User: The target is a DUF4926 domain-containing protein from Acidobacteriaceae: MTPAERADLPSLTEKIVHLETVQGDKLMAKLLFVFDEGETPDLFCVEVERGQEGTWIEKPEAGYSILLADVASVKVEPNQ
The starting binder is a nanobody: EVQLVESGGRLVRTGGSLRLSCAASGRTSSIYHMGWFRQAPGKEREVVAAIASHGPFTWHADFVKGRFTISRDNAKNTVYLQMNSLKPEDTAVYYCAASTSRNVRWSELDYWGQGTQVTVSS

Backbone model:
Amino acid sequence: MTPAERADLPSLTEKIVHLETVQGDKLMAKLLFVFDEGETPDLFCVEVERGQEGTWIEKPEAGYSILLADVASVKVEPNQ
Amino acid sequence: EVQLVESGGRLVRTGGSLRLSCAASGRTSSIYHMGWFRQAPGKEREVVAAIASHGPFTWHADFVKGRFTISRDNAKNTVYLQMNSLKPEDTAVYYCAASTSRNVRWSELDYWGQGTQVTVSS
Repeated sequence: MTPAERADLPSLTEKIVHLETVQGDKLMAKLLFVFDEGETPDLFCVEVERGQEGTWIEKPEAGYSILLADVASVKVEPNQ
Repeated sequence: EVQLVESGGRLVRTGGSLRLSCAASGRTSSIYHMGWFRQAPGKEREVVAAIASHGPFTWHADFVKGRFTISRDNAKNTVYLQMNSLKPEDTAVYYCAASTSRNVRWSELDYWGQGTQVTVSS
């Protein structure tokens, strides 16, 4: 991520995003919180799936904390 | 190493309140997340709530929103679960768990307490 993209992450909280890690992992997730402070800045998210009525359903067993240094990209899902 | 010890589970009446505690010891500075889980007889273990070790992030499962609150006291290395408006279906063994790893699912935490029994009677 560029510094500008990293600084914009908090504006994406509560949105469904496509998140890719530097290891190549790809997630569709709801961004819950960004903690860009301290020695190990990170974000919190929960994976989501599309429900029968076109809604987004959280998968609570698949909540994560991901280091910001490990985030390659975050893109807003256009069909929320 | 991290050791987790739960306390506070007991018999309470429907509509009552109870506070669970989870004291962490050992390499507690290595903890990134903690959470509460529960397992009722014949059911799969489920995530109740989660809390980050740093910052204000908390999360609660929908089936407990408005009734249960996770919190933490960093000075005591202790995480709490305040349980209000208890129902018979909340009867379960409640477990505290912690992760020292990042990028892991809350269901795959490294360290677990022994569990504490909560029983809600009518």
Where do they meet?

Expert: Mostly along the target's strands. With each chain numbered sequentially, the binder's CDR2 loop covers target Leu32, Phe33, Phe35 and Phe44, while CDR3 pairs with the backbone of target Gly63 and Ser65. All structures and binding effects here are computed and await experimental confirmation.

User: Could serine in place of the binder's Phe57, with phenylalanine in place of Trp106, boost affinity?

Expert: No, predicted binding falls below the start, our first reference. Phe57 normally rests against target Leu32, Phe33 and Phe44, a hydrophobic patch that serine probably covers poorly. The variant has no reliable pose.

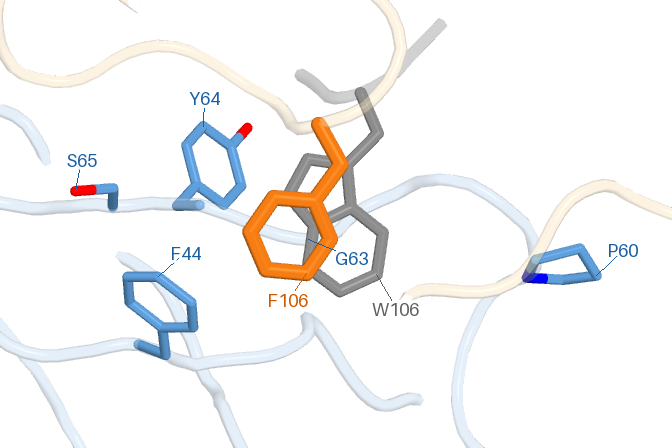
Phenylalanine in place of Trp106 near target Gly63, with the old side chain gray, the new orange and target residues blue. Dashes in these pictures mark polar contacts in a single prediction; the description keeps to bonds found in a majority of the models.

User: Methionine in place of Phe57, leucine in place of Arg105: good idea or bad?

Expert: Bad; expected binding drops. The new contacts are uncertain, but leucine cannot reproduce arginine's salt bridge to target Glu47.

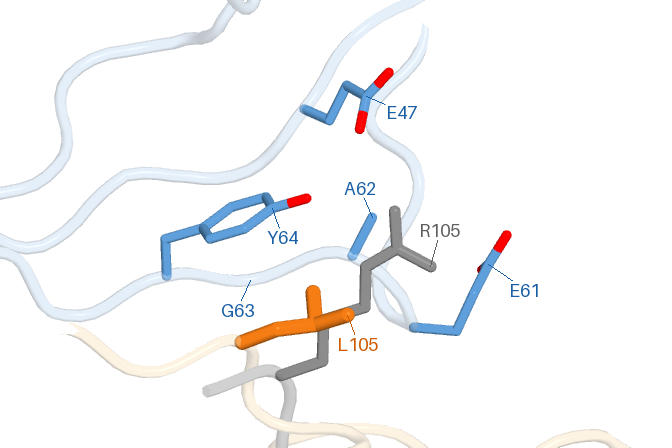
Leucine in place of Arg105, near target Glu47 and Tyr64.

User: Is methionine in place of Trp59, plus tyrosine in place of Arg102, a gain in affinity?

Expert: No, computed affinity declines. Trp59 originally meets target Leu32 and Pro60, and Arg102 meets target Thr40 and Leu67. Without a dependable new pose, the cause stays open.

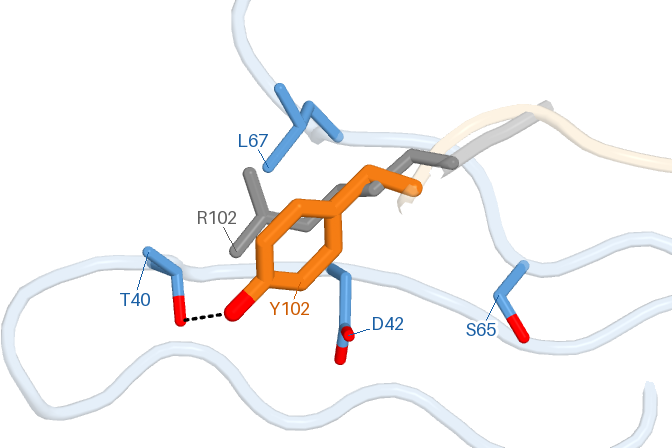
Tyrosine in place of Arg102, near target Thr40 and Leu67.

User: Does asparagine in place of both His33 and Gly55 weaken or strengthen association?

Expert: It greatly strengthens predicted association, making this the reference. Both old residues only graze the target. Now Asn33 hydrogen-bonds to target Ser65, while Asn55 nestles against target Phe33, Phe35 and Phe44 and hydrogen-bonds to Asp42. Small amides seem to suit these polar partners, though the credit cannot be divided.

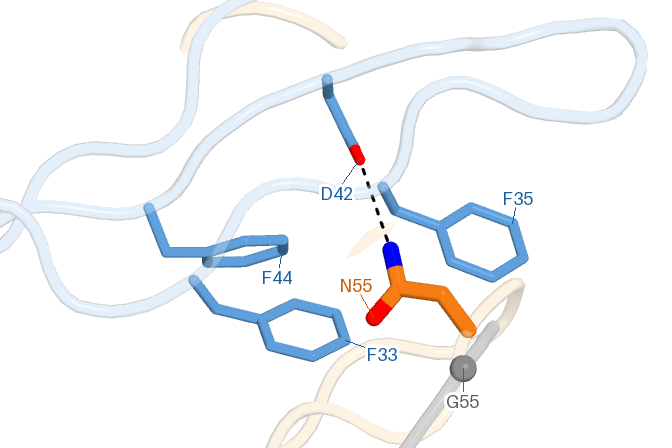
Asparagine in place of Gly55, near target Phe33, Phe35, Asp42 and Phe44.

User: Could valine in place of Pro56 and threonine in place of Val104 improve binding?

Expert: No, modelled binding decreases. Val56 keeps proline's contact with target Phe33 but loses Phe35, and Thr104 lacks valine's backbone hydrogen bond to target Ser65. Binder Asn103 gains such a bond, apparently without compensating.

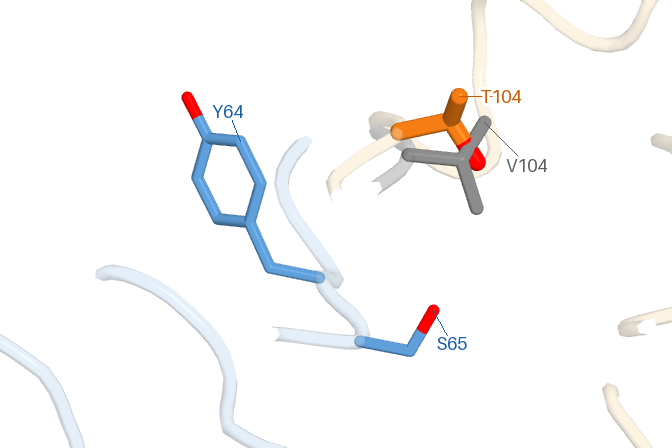
Threonine in place of Val104, near target Tyr64 and Ser65.

User: Arginine in place of Asn33, tryptophan in place of Asn55: good or bad for binding?

Expert: Bad; predicted affinity drops sharply, and no trustworthy pose emerges. The asparagines' bonds to target Ser65 and Asp42 are probably lost, and tryptophan may crowd the site.

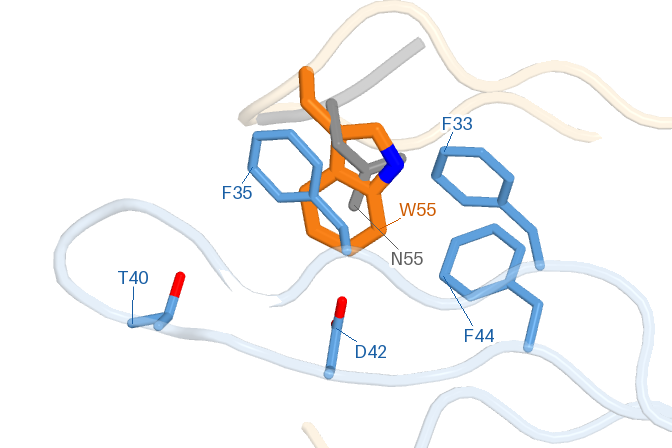
Tryptophan in place of Asn55, near target Phe35 and Asp42.

User: Does histidine in place of both Tyr32 and Trp59 bring an affinity gain?

Expert: No, a large computed loss. Position 32 gives up its faint touch on target Thr40. His59 only brushes target Leu32, whereas tryptophan lies against Leu32 and Pro60, suggesting that the smaller, more polar ring buries too little.

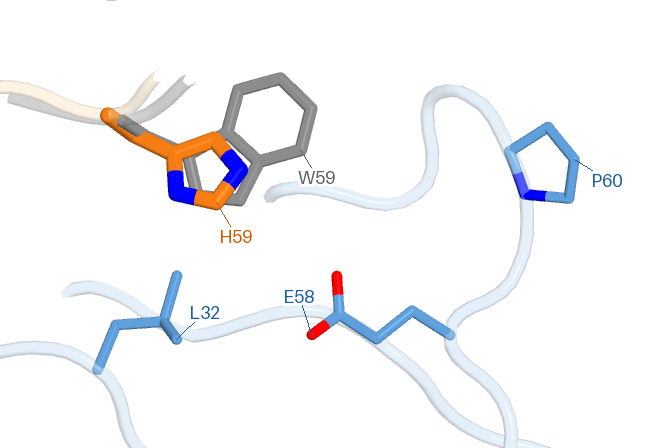
Histidine in place of Trp59, near target Leu32 and Pro60.

User: Do tryptophan in place of Phe57 and threonine in place of Arg105 weaken or strengthen association?

Expert: They are predicted to weaken it greatly. The pose is unresolved, but tryptophan may fit phenylalanine's patch poorly, and threonine has no charge to offer target Glu47.

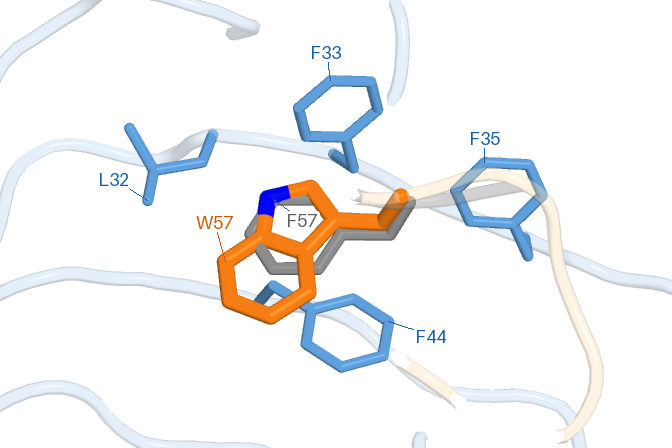
Tryptophan in place of Phe57, near target Leu32, Phe33 and Phe44.

User: Could arginine in place of Pro56 and valine in place of Trp59 raise affinity?

Expert: No, expected affinity is far lower, with no credible placement. Proline's ring sits against target Phe33 and Phe35, where a charge seems unsuitable, and valine may fall short of target Leu32 and Pro60.

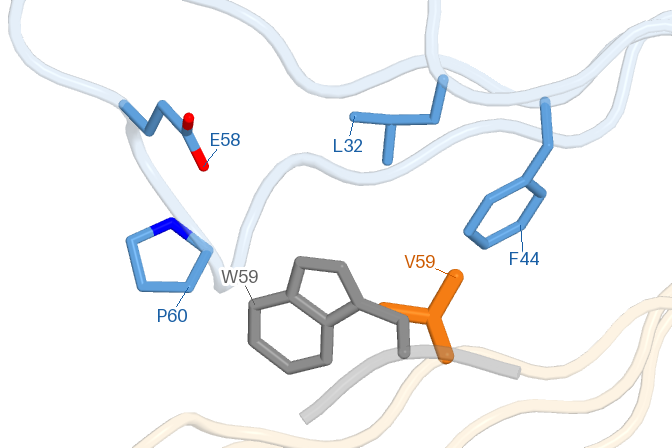
Valine in place of Trp59, near target Leu32 and Pro60.

User: Valine in place of Trp59, now with aspartate in place of Arg102: good idea or bad?

Expert: Bad; modelled binding falls steeply. The geometry is uncertain, but both substitutions shorten side chains that touch the target, and aspartate may be repelled by nearby acidic residues.

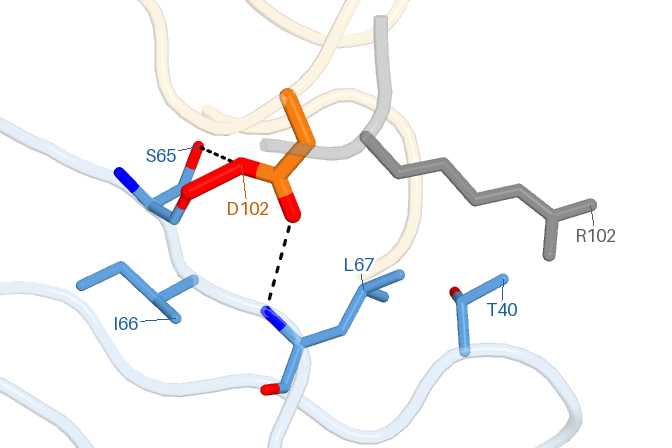
Aspartate in place of Arg102, near target Thr40 and Leu67.

User: Are glycine in place of Arg102 and asparagine in place of Ser107 a gain-of-affinity pair?

Expert: Yes, predicted affinity improves, and this becomes the reference. Glycine gives up arginine's packing against target Thr40 and Leu67, but binder Tyr32 now reaches Thr40, perhaps using the freed room. Asn107 hydrogen-bonds to the backbone of target Glu61, a residue serine only skims.

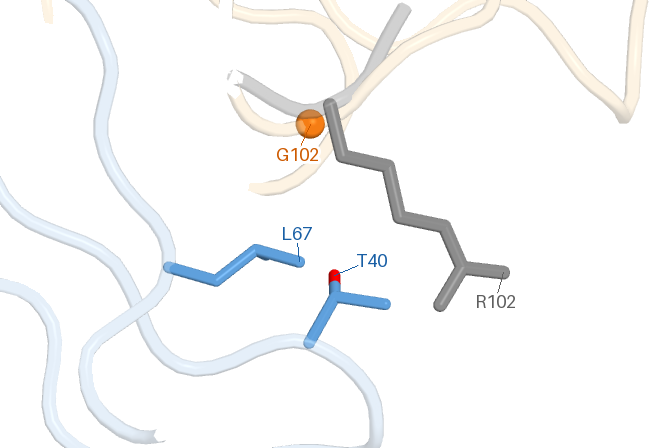
Glycine in place of Arg102, near target Thr40 and Leu67.

User: Do proline in place of Phe57 and leucine in place of Arg105 loosen or tighten binding?

Expert: They loosen computed binding greatly, leaving no reliable pose. Losing both the aromatic cover over target Phe33 and Phe44 and the salt bridge to Glu47 is a plausible reason.

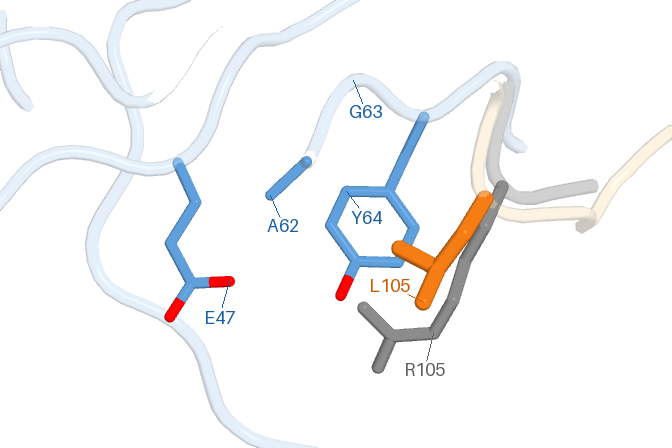
Leucine in place of Arg105, beside target Glu47 and Tyr64.

User: Could glycine in place of Asn55 and arginine in place of Gly102 boost binding?

Expert: No, predicted binding is much weaker. Arginine regains target Thr40 and Leu67, but Gly55, lacking a side chain, loses the bond to target Asp42 and nearly all aromatic contact. Binder Val104 also loses its backbone bond to target Ser65.

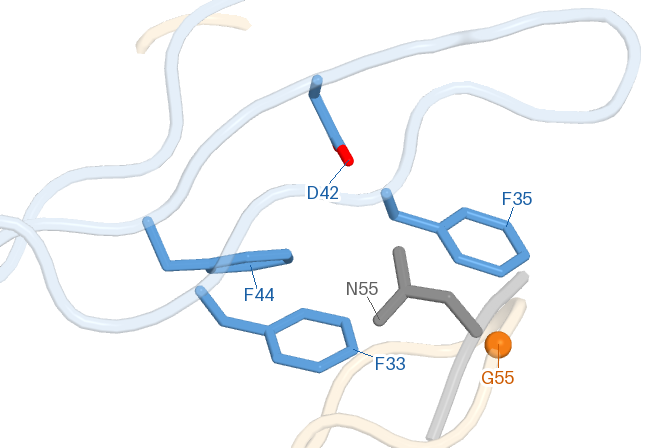
Glycine in place of Asn55, near target Phe35 and Asp42.

User: Tyrosine in place of His54, methionine in place of Val104: good or bad?

Expert: Bad; expected affinity drops. Position 54 still grazes target Phe35 and Thr40, and position 104 keeps its backbone bond, so these contacts explain little. Binder Trp106 does lose a hydrogen bond to target Ser65.

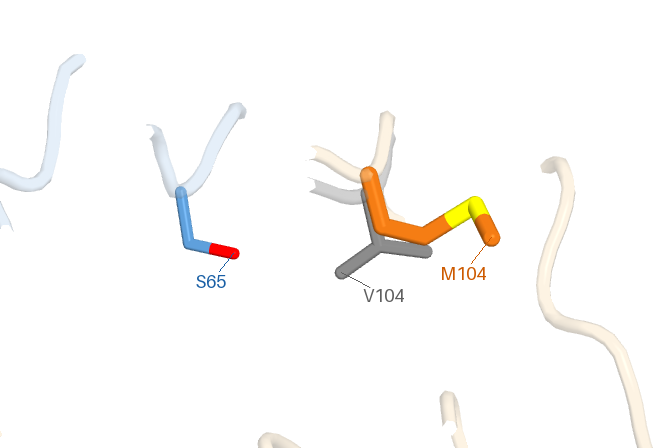
Methionine in place of Val104, near target Ser65.

User: Is tyrosine in place of Asn33, with leucine in place of Trp106, an affinity gain?

Expert: Yes, computed affinity rises, giving a new reference. Tyr33 trades asparagine's hydrogen bond for packing against target Phe44 and Ser65. Leu106 keeps the backbone bond to target Gly63 and exchanges Tyr64 and Ser65 for Phe44. Binder Trp59 also meets that ring as binder Ala52 and Asn55 leave it, so better hydrophobic enclosure may explain the gain.

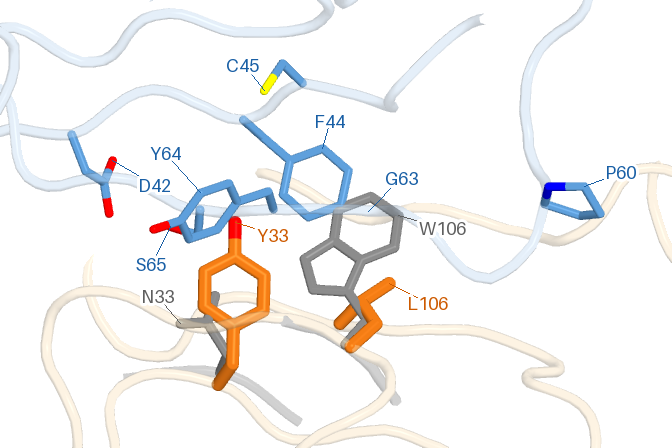
Leucine in place of Trp106 and tyrosine in place of Asn33, near target Phe44, Gly63 and Ser65.

User: Do glutamine in place of Trp59 and valine in place of Leu106 weaken or strengthen association?

Expert: They weaken predicted association severely. No dependable pose results, but both old residues contact target Phe44, which polar glutamine and shorter valine probably cover poorly.

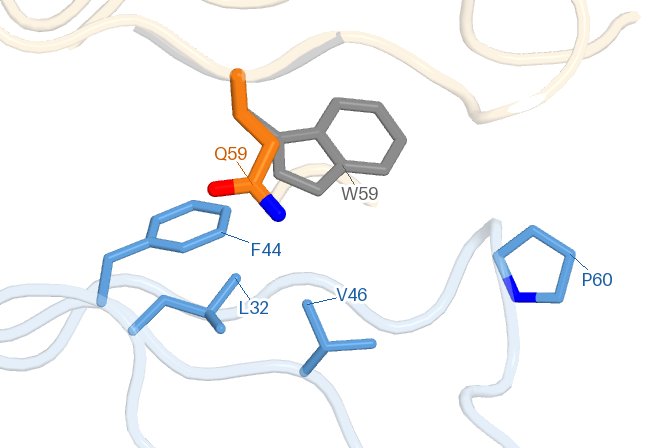
Glutamine in place of Trp59, laid onto the reference pose near target Leu32 and Phe44.

User: Which design ranks best overall, and what does this target want?

Expert: The variant carrying Tyr33, Asn55, Gly102, Leu106 and Asn107, predicted to bind far better than the start: EVQLVESGGRLVRTGGSLRLSCAASGRTSSIYYMGWFRQAPGKEREVVAAIASHNPFTWHADFVKGRFTISRDNAKNTVYLQMNSLKPEDTAVYYCAASTSGNVRLNELDYWGQGTQVTVSS

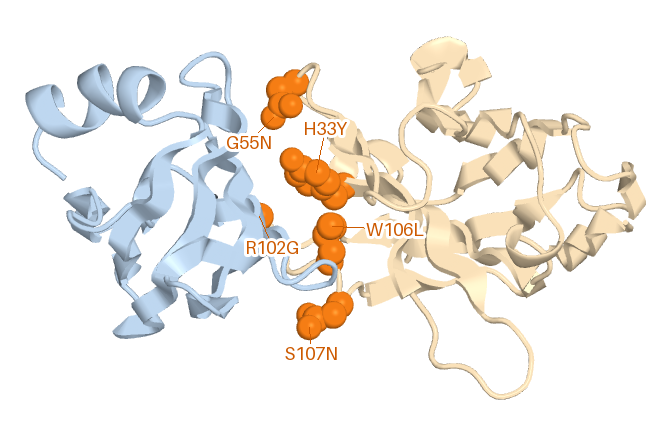
The whole complex, with the target pale blue, the binder pale orange and side chains differing from the start as orange spheres.

The predictions favor hydrophobic cover of target Leu32, Phe33, Phe35 and Phe44, supplied by binder Tyr33, Pro56, Phe57, Trp59 and Leu106. Beside that patch, they favor a small amide at binder position 55, bonding to target Asp42.

In CDR3, they favor backbone pairing from Val104 and Leu106 to target Ser65 and Gly63, hydrogen bonds from Asn103 to target Leu67 and Asp70, and positively charged Arg105 opposite target Glu47. Binder Gly102 and Asn107 are favored together.

They disfavor variants that shrink Trp59, replace Pro56, Phe57 or Val104, neutralize Arg105, or put glycine or tryptophan at position 55. Because the substitutions come in pairs, each single-position preference remains an inference.